# Fitting a nanobody to a Listeria DUF1433 protein

The site on this DUF1433 domain-containing protein from Listeria poses a problem of mixed chemistry. Its strands and loops set greasy and aromatic side chains among small hydroxyl-bearing ones, so a binder must cover nonpolar surface while leaving polar groups with partners.

Target sequence: MKKHQEIIEKEAPRIEQFLKYNYNNINKLSFTHVKVSPMGIPYIEGFINNDENLFFSATIYDEHFENSISVPKDVSNWRKNEINKTVSEIQQQEKNKNP

Starting nanobody (VHH): DVQLVESGGGLVQAGGSLRVSCAASGRTDSIFLMGWFRQAPGKEREFVAAINWSSGSTYYADSVKGRFTISRDSAKNTVYLQMNSLKPEDTAVYYCAADVYPDSGSRSSRELEQYWGQGTQVTVSS

Computed backbone of the complex, before any changes:
């Protein structure tokens, strides 16, 4: 439990940055679980806008979260562009604007 | 239900290359992860590589990094494992696996279900 909360604290800002940059209508994220898949890949579960039907799963293997997230079709329809930017790309882009 | 069928195994000389494929059918919309495990005689089954179905992100065991590449063709619901610079110790039965959300509606708090193929033999001769 305590280790799972530390993982969420570390990765939540990155997942939030990714979702809000790449998708419209993202107001609030709730992070619920840190799990390991049967294949052995760790991931974080949560939901969007206080709506458990807007469920997401974000993988975090060896490194930090970058772009590896599963969202339902309703959220996919909110995507701003055809191709999502990774957290690293978003952060580099913000750095270029404010050197 | 998800069905997984491997193909492409065979005999290859050390230093050679081989590509194995895994075709998925059934509830393919519910796949979270697909990947490969292998089992050599007298050894436990070990993780080789995985790919996140929606994002395309890849994960590799240290023993295969730089030599093996996992990829997908979403139009064919198929995952590939390209194996280069093969060594005799890569000899094993290669199993396709999928971690899939259950078919009971909501994805929240549901445990992923794992599905397996029958395996395909890869033999690397010295």
């Amino acid at each position: 439990m305590k280790k799972h909360q530390e993982i969420i604290e570390k990765e939540a800002p990155r997942i939030e940055q990714f979702l809000k940059y790449n998708y419209n209508n993202i107001n609030k994220l709730s992070f619920t679980h840190v799990k390991v898949s049967p294949m052995g890949i760790p991931y974080i579960e949560g939901f969007i806008n206080n709506d458990e039907n807007l469920f997401f799963s974000a993988t975090i293997y060896d490194e930090h979260f970058e772009n590896s997230i599963s969202v339902p079709k309703d959220v996919s329809n909110w995507r701003k562009n055809e191709i999502n930017k990774t957290v690293s790309e978003i952060q580099q882009q913000e750095k270029n604007k404010n050197p | 239900d998800v069905q997984l069928v491997e193909s492409g195994g065979g005999l290859v000389q050390a230093g050679g290359s081989l590509r194995v494929s895994c075709a998925a059918s059934g509830r393919t919309d519910s796949i979270f992860l697909m990947g490969w495990f292998r089992q050599a005689p007298g050894k436990e089954r070990e993780f080789v590589a995985a790919i996140n179905w929606s994002s395309g992100s890849t994960y590799y065991a240290d023993s295969v990094k730089g030599r093996f590449t996992i990829s997908r063709d979403s139009a064919k619901n198929t995952v590939y494992l390209q194996m280069n610079s093969l060594k005799p110790e890569d000899t094993a039965v290669y199993y396709c696996a999928a971690d899939v959300y259950p078919d009971s509606g909501s994805r929240s708090s549901r445990e992923l279900e794992q599905y397996w193929g029958q395996g395909t033999q890869v033999t690397v001769s010295s």

Residues are numbered sequentially along each chain, not by an antibody scheme. Every structure and outcome here comes from computation, with no assay behind it.

## CDR2 and the surface near target M39

What does Y59W do in CDR2, where binder Y59 rests against target I41 and Y61 and hydrogen-bonds to target T59 and S68? The edit is predicted to be neutral, so the starting design stays. Tryptophan packs against target I41, T59 and Y61 but makes neither hydrogen bond, and the added packing may just offset that loss.

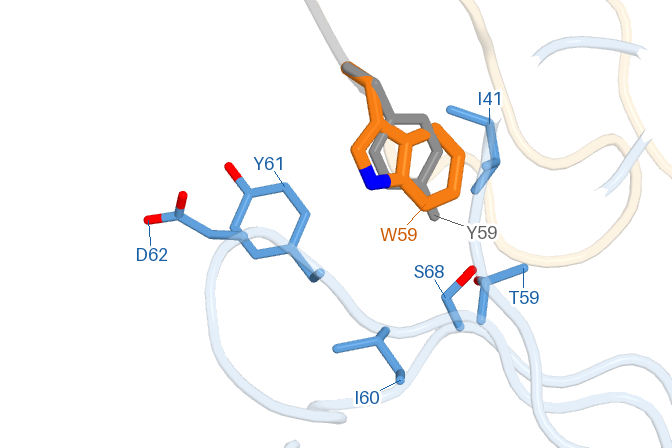
Y59W near target I41, T59, Y61 and S68, with the old side chain gray, the new one orange and target residues blue. Throughout, dashed lines are the polar contacts of just the one model drawn; only those that persist from model to model count as bonds in the text.

How does G35K fare in CDR1, where binder G35 only grazes target M39? Predicted affinity is far lower, and no reliable pose emerges. A long, charged side chain probably has neither room nor a partner beside the methionine.

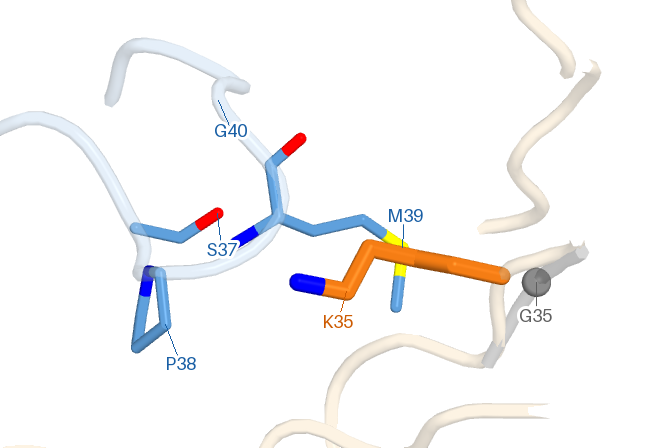
G35K laid onto the earlier design's pose, near target S37, P38 and M39.

What about G35F+R110N, which changes that same glycine and a CDR3 arginine that brushes target K35 and E45? Predicted affinity is about the same, and the pair is not kept. Binder F35 reaches target M39 and I41, while N110 only skims target K35. Binder L33, F47 and A50 all lose M39, so the ring seems to replace existing packing more than add to it.

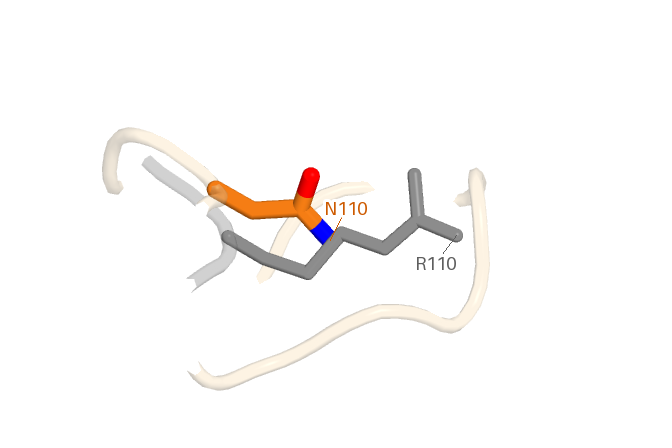
R110N, with no target residue close enough to be drawn.

How does the design respond to N52D+Y101L, given that binder N52 hydrogen-bonds to target S68 and binder Y101 to target S57? The pair is expected to hurt. D52 lies against target S68 and bonds to target T59 instead, while L101 makes no lasting contact. The new charge, the lost tyrosine bond or both could be responsible.

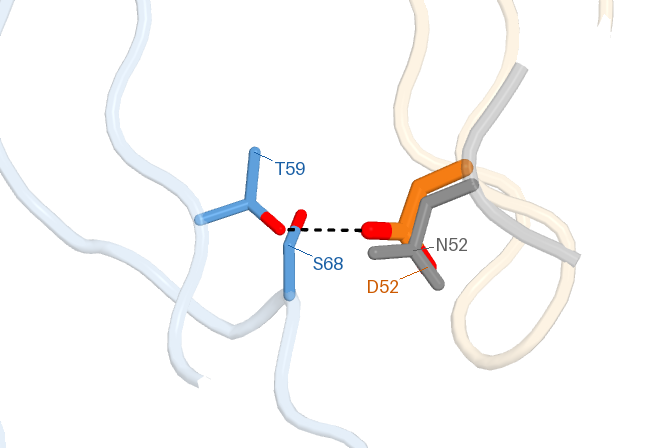
N52D beside target T59 and S68.

What follows from Y59T, which replaces the binder tyrosine that touches target I41, T59, Y61 and S68? Predicted affinity is higher, and this becomes the best design so far. The threonine packs only against target Y61, but binder N52 and S57 now form backbone hydrogen bonds with that residue, and binder S54 meets target S70. A smaller side chain probably lets CDR2 settle into a better position, outweighing the contacts lost here and at binder A50 and S55.

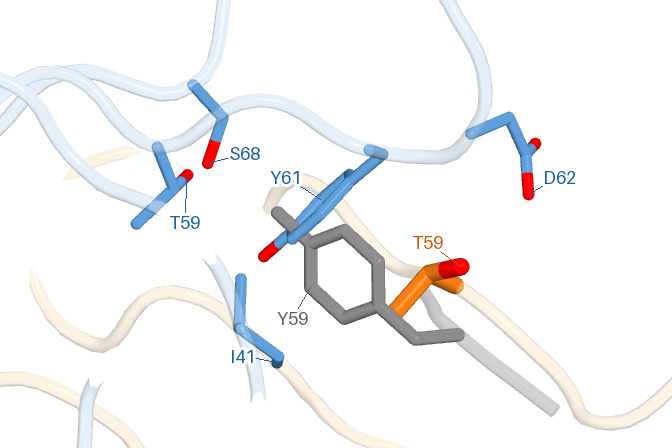
Y59T among target I41, T59, Y61 and S68.

## Around the target's P38 and M39 loop

With Y59T in place, what does G35F alone do to the glycine at the edge of target M39? It is predicted to be deleterious. The ring again covers target M39 and I41 while binder L33 and F47 lose M39, and binder S54 leaves target S70. Glycine probably leaves space that the methionine needs. The earlier neutral result had a different background and included R110N, so the cause of the difference is unclear.

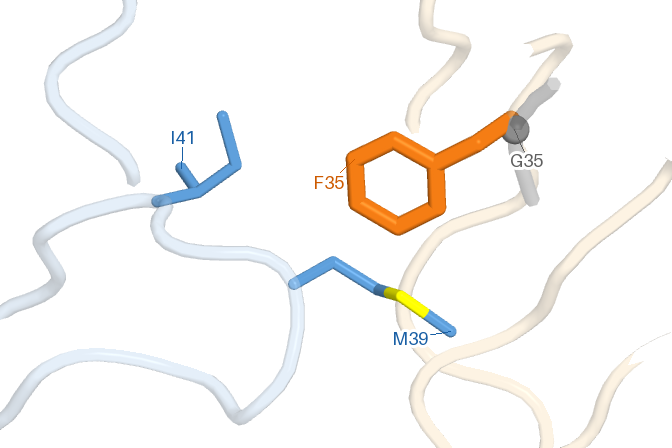
G35F beside target M39 and I41.

How does L112I fare in CDR3, where binder L112 lies against target S37, P38 and Y43? Predicted affinity drops. Isoleucine retains only P38 of the three. Although the two side chains are isomers, branching nearer the backbone seems to spoil the reach across this patch.

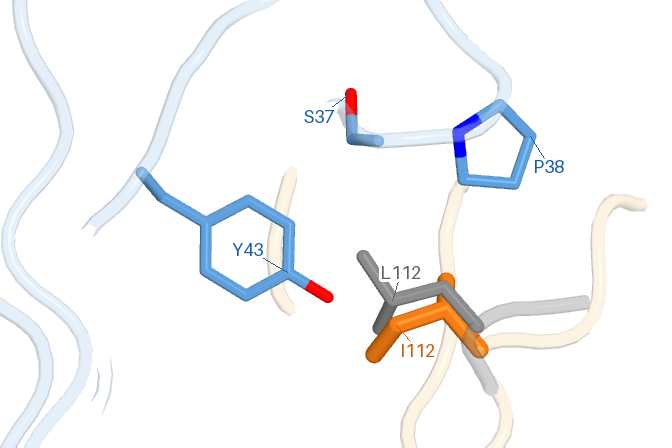
L112I near target S37, P38 and Y43.

What happens with L33F, at a CDR1 leucine that nestles against target M39 and I41? The edit is expected to hurt. Phenylalanine keeps both contacts and adds target S37, T59 and Y61, but binder F32 loses target T59, and binder S54 and S57 lose their packing on target S70 and S68. The larger ring appears to gain its contacts by displacing its neighbors.

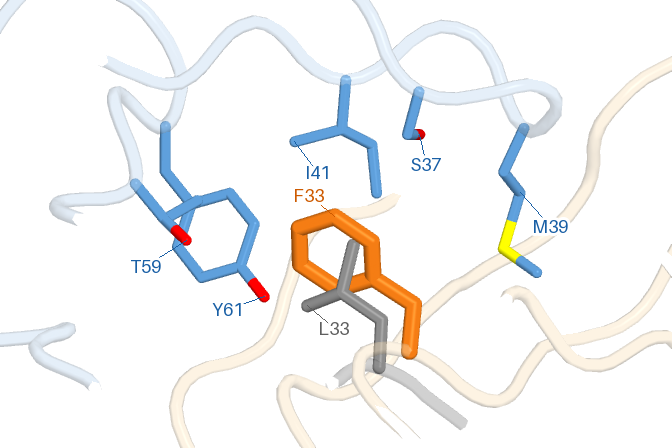
L33F among target S37, M39, I41, T59 and Y61.

## CDR2 along target Y61 and S68

What is the effect of T58L, when binder T58 has only glancing contact with target Y61? Predicted affinity falls sharply. Leucine finds no stable contact, both backbone hydrogen bonds to target Y61 disappear, and binder S54 leaves target S70. The threonine may support the shape of CDR2, which would explain why a residue with so little direct contact matters.

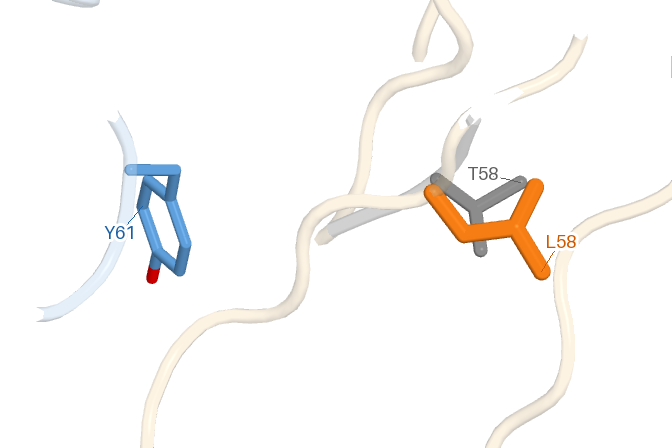
T58L near target Y61.

And N52F, now that binder N52 has a backbone hydrogen bond with target Y61 as well as its bond to target S68? This is predicted to be strongly deleterious. The ring packs against target I41, T59, Y61 and S68, but both of the position's hydrogen bonds go, as does the one between binder S57 and target Y61. Its bulk probably pries the loop out of position.

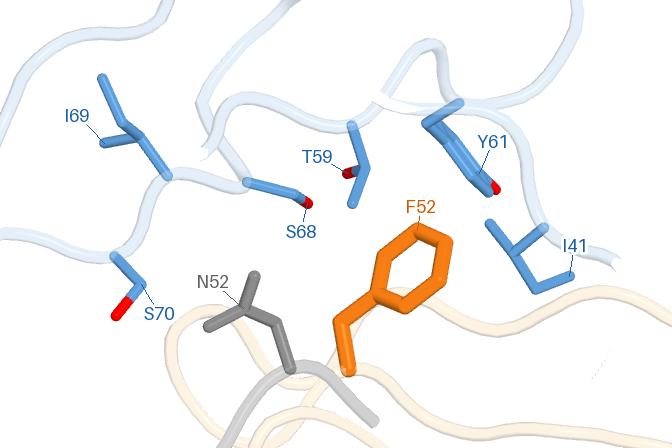
N52F among target I41, T59, Y61 and S68.

## CDR3 and its neighboring loops

What does R110L change, at a binder arginine that lightly touches target K35? Predicted affinity holds roughly steady, and the edit is not carried forward. L110 makes a backbone hydrogen bond with target K35, to no evident advantage. The arginine side chain seems to contribute little in this pose.

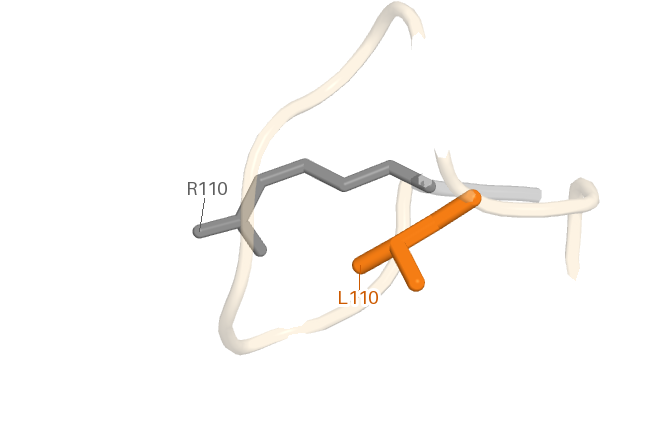
R110L, with no target residue near enough to appear.

How does T59Y+G105S compare, restoring tyrosine where binder T59 meets target Y61 and changing a CDR3 glycine with no persistent target contact? The combination is expected to hurt. Tyrosine recovers its original contacts and binder E111 gains a salt bridge with target K35, while S105 stays clear of the target. Both backbone bonds to target Y61 vanish, which fits the idea that tyrosine holds CDR2 away, though a cost from G105S cannot be excluded.

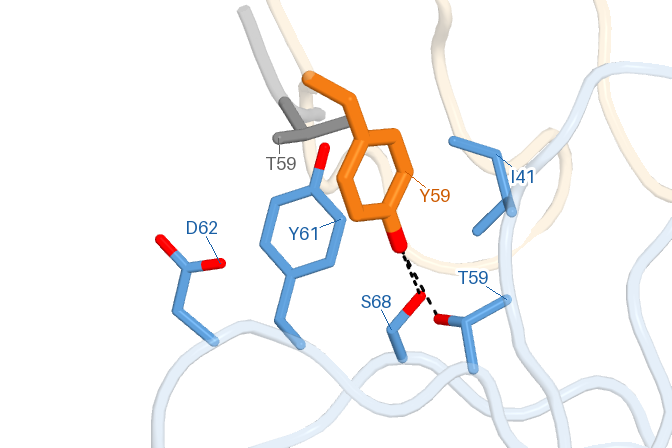
T59Y among target I41, T59, Y61 and S68.

What comes of F32S+R110D, where binder F32 spreads over target Y43, S57, T59 and S70, and binder R110 skirts target K35? Predicted affinity is much lower, and the complex cannot be placed with confidence. Losing the broad aromatic contact is a plausible cause, since position 110 has accepted leucine. The charge reversal is not tested alone, however, and may contribute.

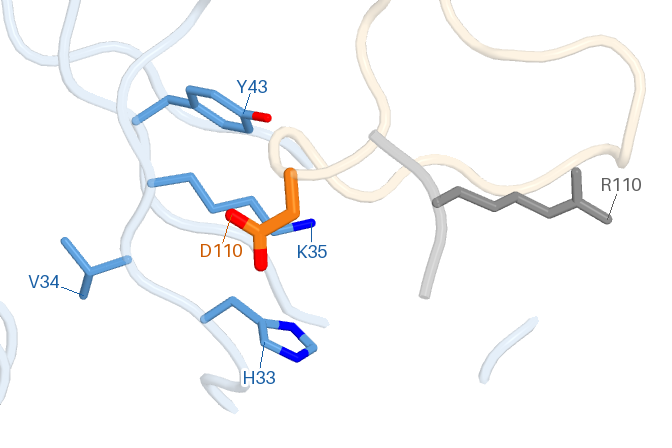
R110D laid onto the earlier design's pose, near target H33, V34, K35 and Y43.

What does L33E do in place of the binder leucine against target M39 and I41? It is predicted to be deleterious. Glutamate hydrogen-bonds to target S37 and Y61 and still touches M39, but loses I41. Binder F32, N52 and S54 also lose contacts. The new bonds probably do not repay the cost of burying a charge beside nonpolar side chains.

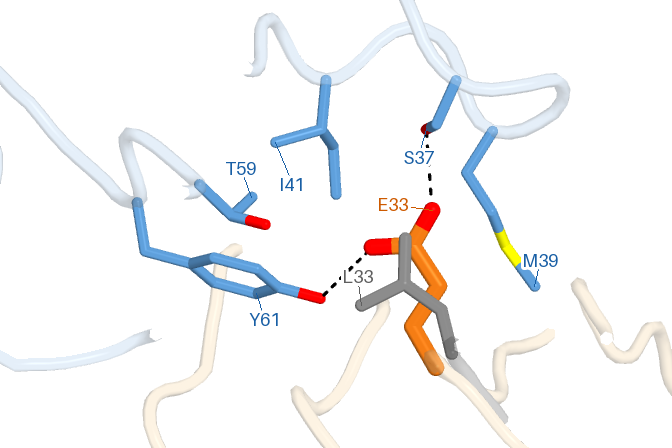
L33E among target S37, M39, I41, T59 and Y61.

## CDR2 and CDR1 across the target's strands

How does N52L fare, replacing the binder asparagine that bonds to target S68 and, through the backbone, to target Y61? Predicted affinity rises, so N52L joins Y59T in the best design so far. Leucine keeps the backbone bond and trades the S68 bond for packing against target S68 and I69. Closer to asparagine in size and shape than phenylalanine is, it probably adds nonpolar contact without shifting the loop.

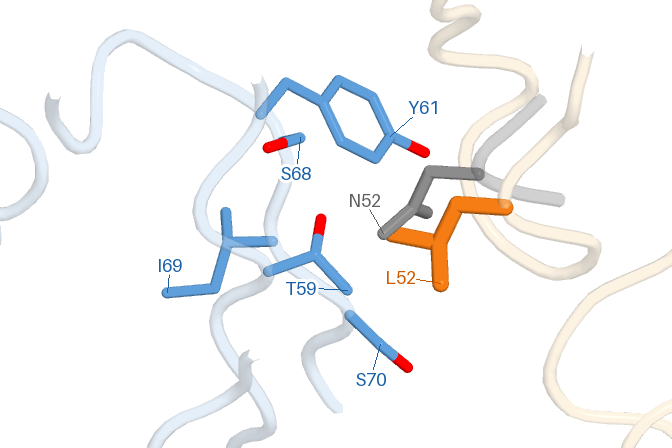
N52L near target Y61, S68 and I69.

What about S57A+S108T, where binder S57 leans on target S68 and the two serines make backbone hydrogen bonds with target Y61 and K35, respectively? The pair is predicted to be beneficial, and both edits are carried forward. A57 keeps the serine's contacts, suggesting that its hydroxyl is dispensable, while T108 has no consistent target contact. The contacts do not explain the gain, and neither edit can be credited alone.

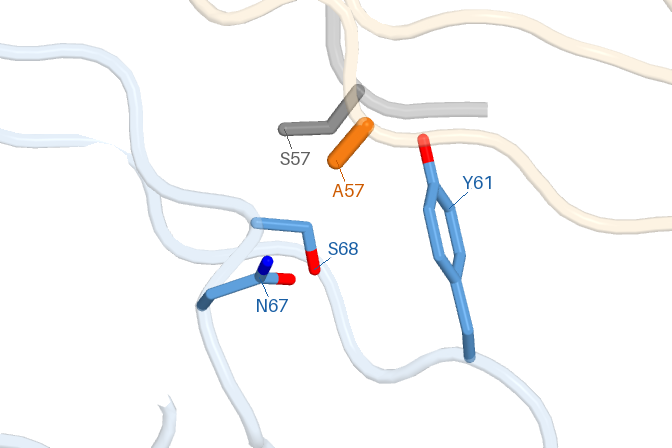
S57A near target Y61, N67 and S68.

What results from F32M+S55Q, with binder F32 lying on target Y43, S57 and T59, and binder S55 just brushing target N67, S68 and I69? The pair is expected to hurt badly. Q55 packs against and hydrogen-bonds to target N67, but M32 only grazes target S37 and T59. Binder L52 also loses target I69, and binder S54 loses target S70. A flexible methionine may be a poor substitute for the flat ring, though the glutamine could also be pulling CDR2 aside.

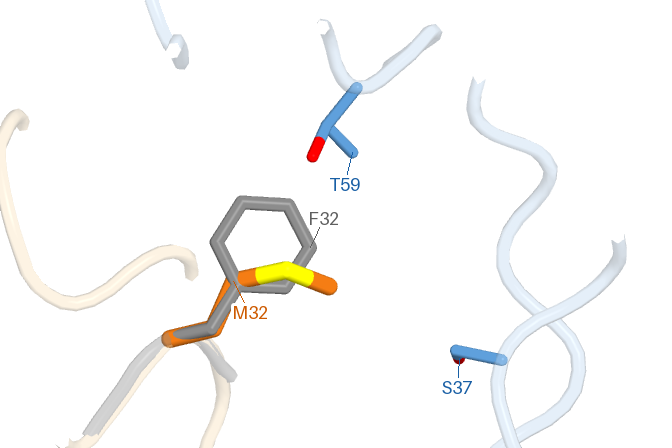
F32M near target S37 and T59, with the old binder laid onto the new pose.

## The interface as a whole

The best design overall carries N52L+S57A+Y59T+S108T. Its predicted affinity is far higher than that of the starting design, and its interface is modelled with confidence.

Final sequence: DVQLVESGGGLVQAGGSLRVSCAASGRTDSIFLMGWFRQAPGKEREFVAAILWSSGATTYADSVKGRFTISRDSAKNTVYLQMNSLKPEDTAVYYCAADVYPDSGSRTSRELEQYWGQGTQVTVSS

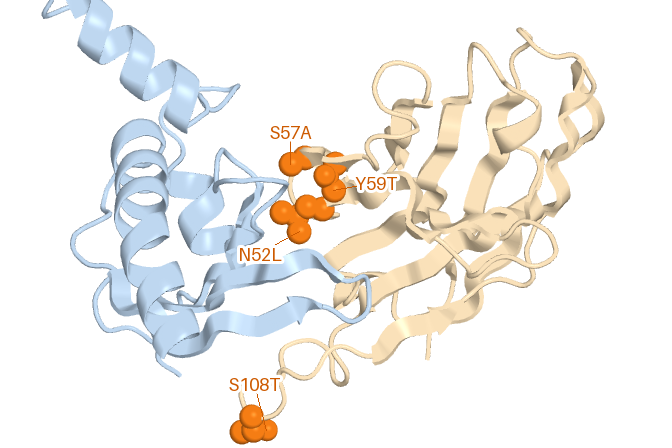
The whole final complex, with the target pale blue, the binder pale orange and the side chains that differ from the start as orange spheres.

What does this target want from a binder? Around target M39, the predictions favor a nonpolar cradle of binder L33, F37 and F47, with glycine at 35 leaving room. Binder D99 supplies hydrogen bonds to target S37 and the M39 backbone, and leucine suits position 112, across target S37, P38 and Y43. On the neighboring strands, the predictions favor keeping binder F32 and Y101, although both are changed only alongside other edits.

Along target Y61 and S68 to S70, they favor a compact CDR2 that preserves the backbone bonds to Y61: leucine at 52, serine at 54, a small residue at 57 and threonine at 58 and 59. At the rim, binder K65 pairs with target D62, and binder R107 and R110 lie against target F55, though these contacts are not shown to be essential.

The predictions argue against charges at binder positions 33 and 35, leucine at 58, isoleucine at 112, and aromatic rings at 33, 35, 52 or 59. At this site, a side chain that gains contacts of its own often costs its neighbors theirs.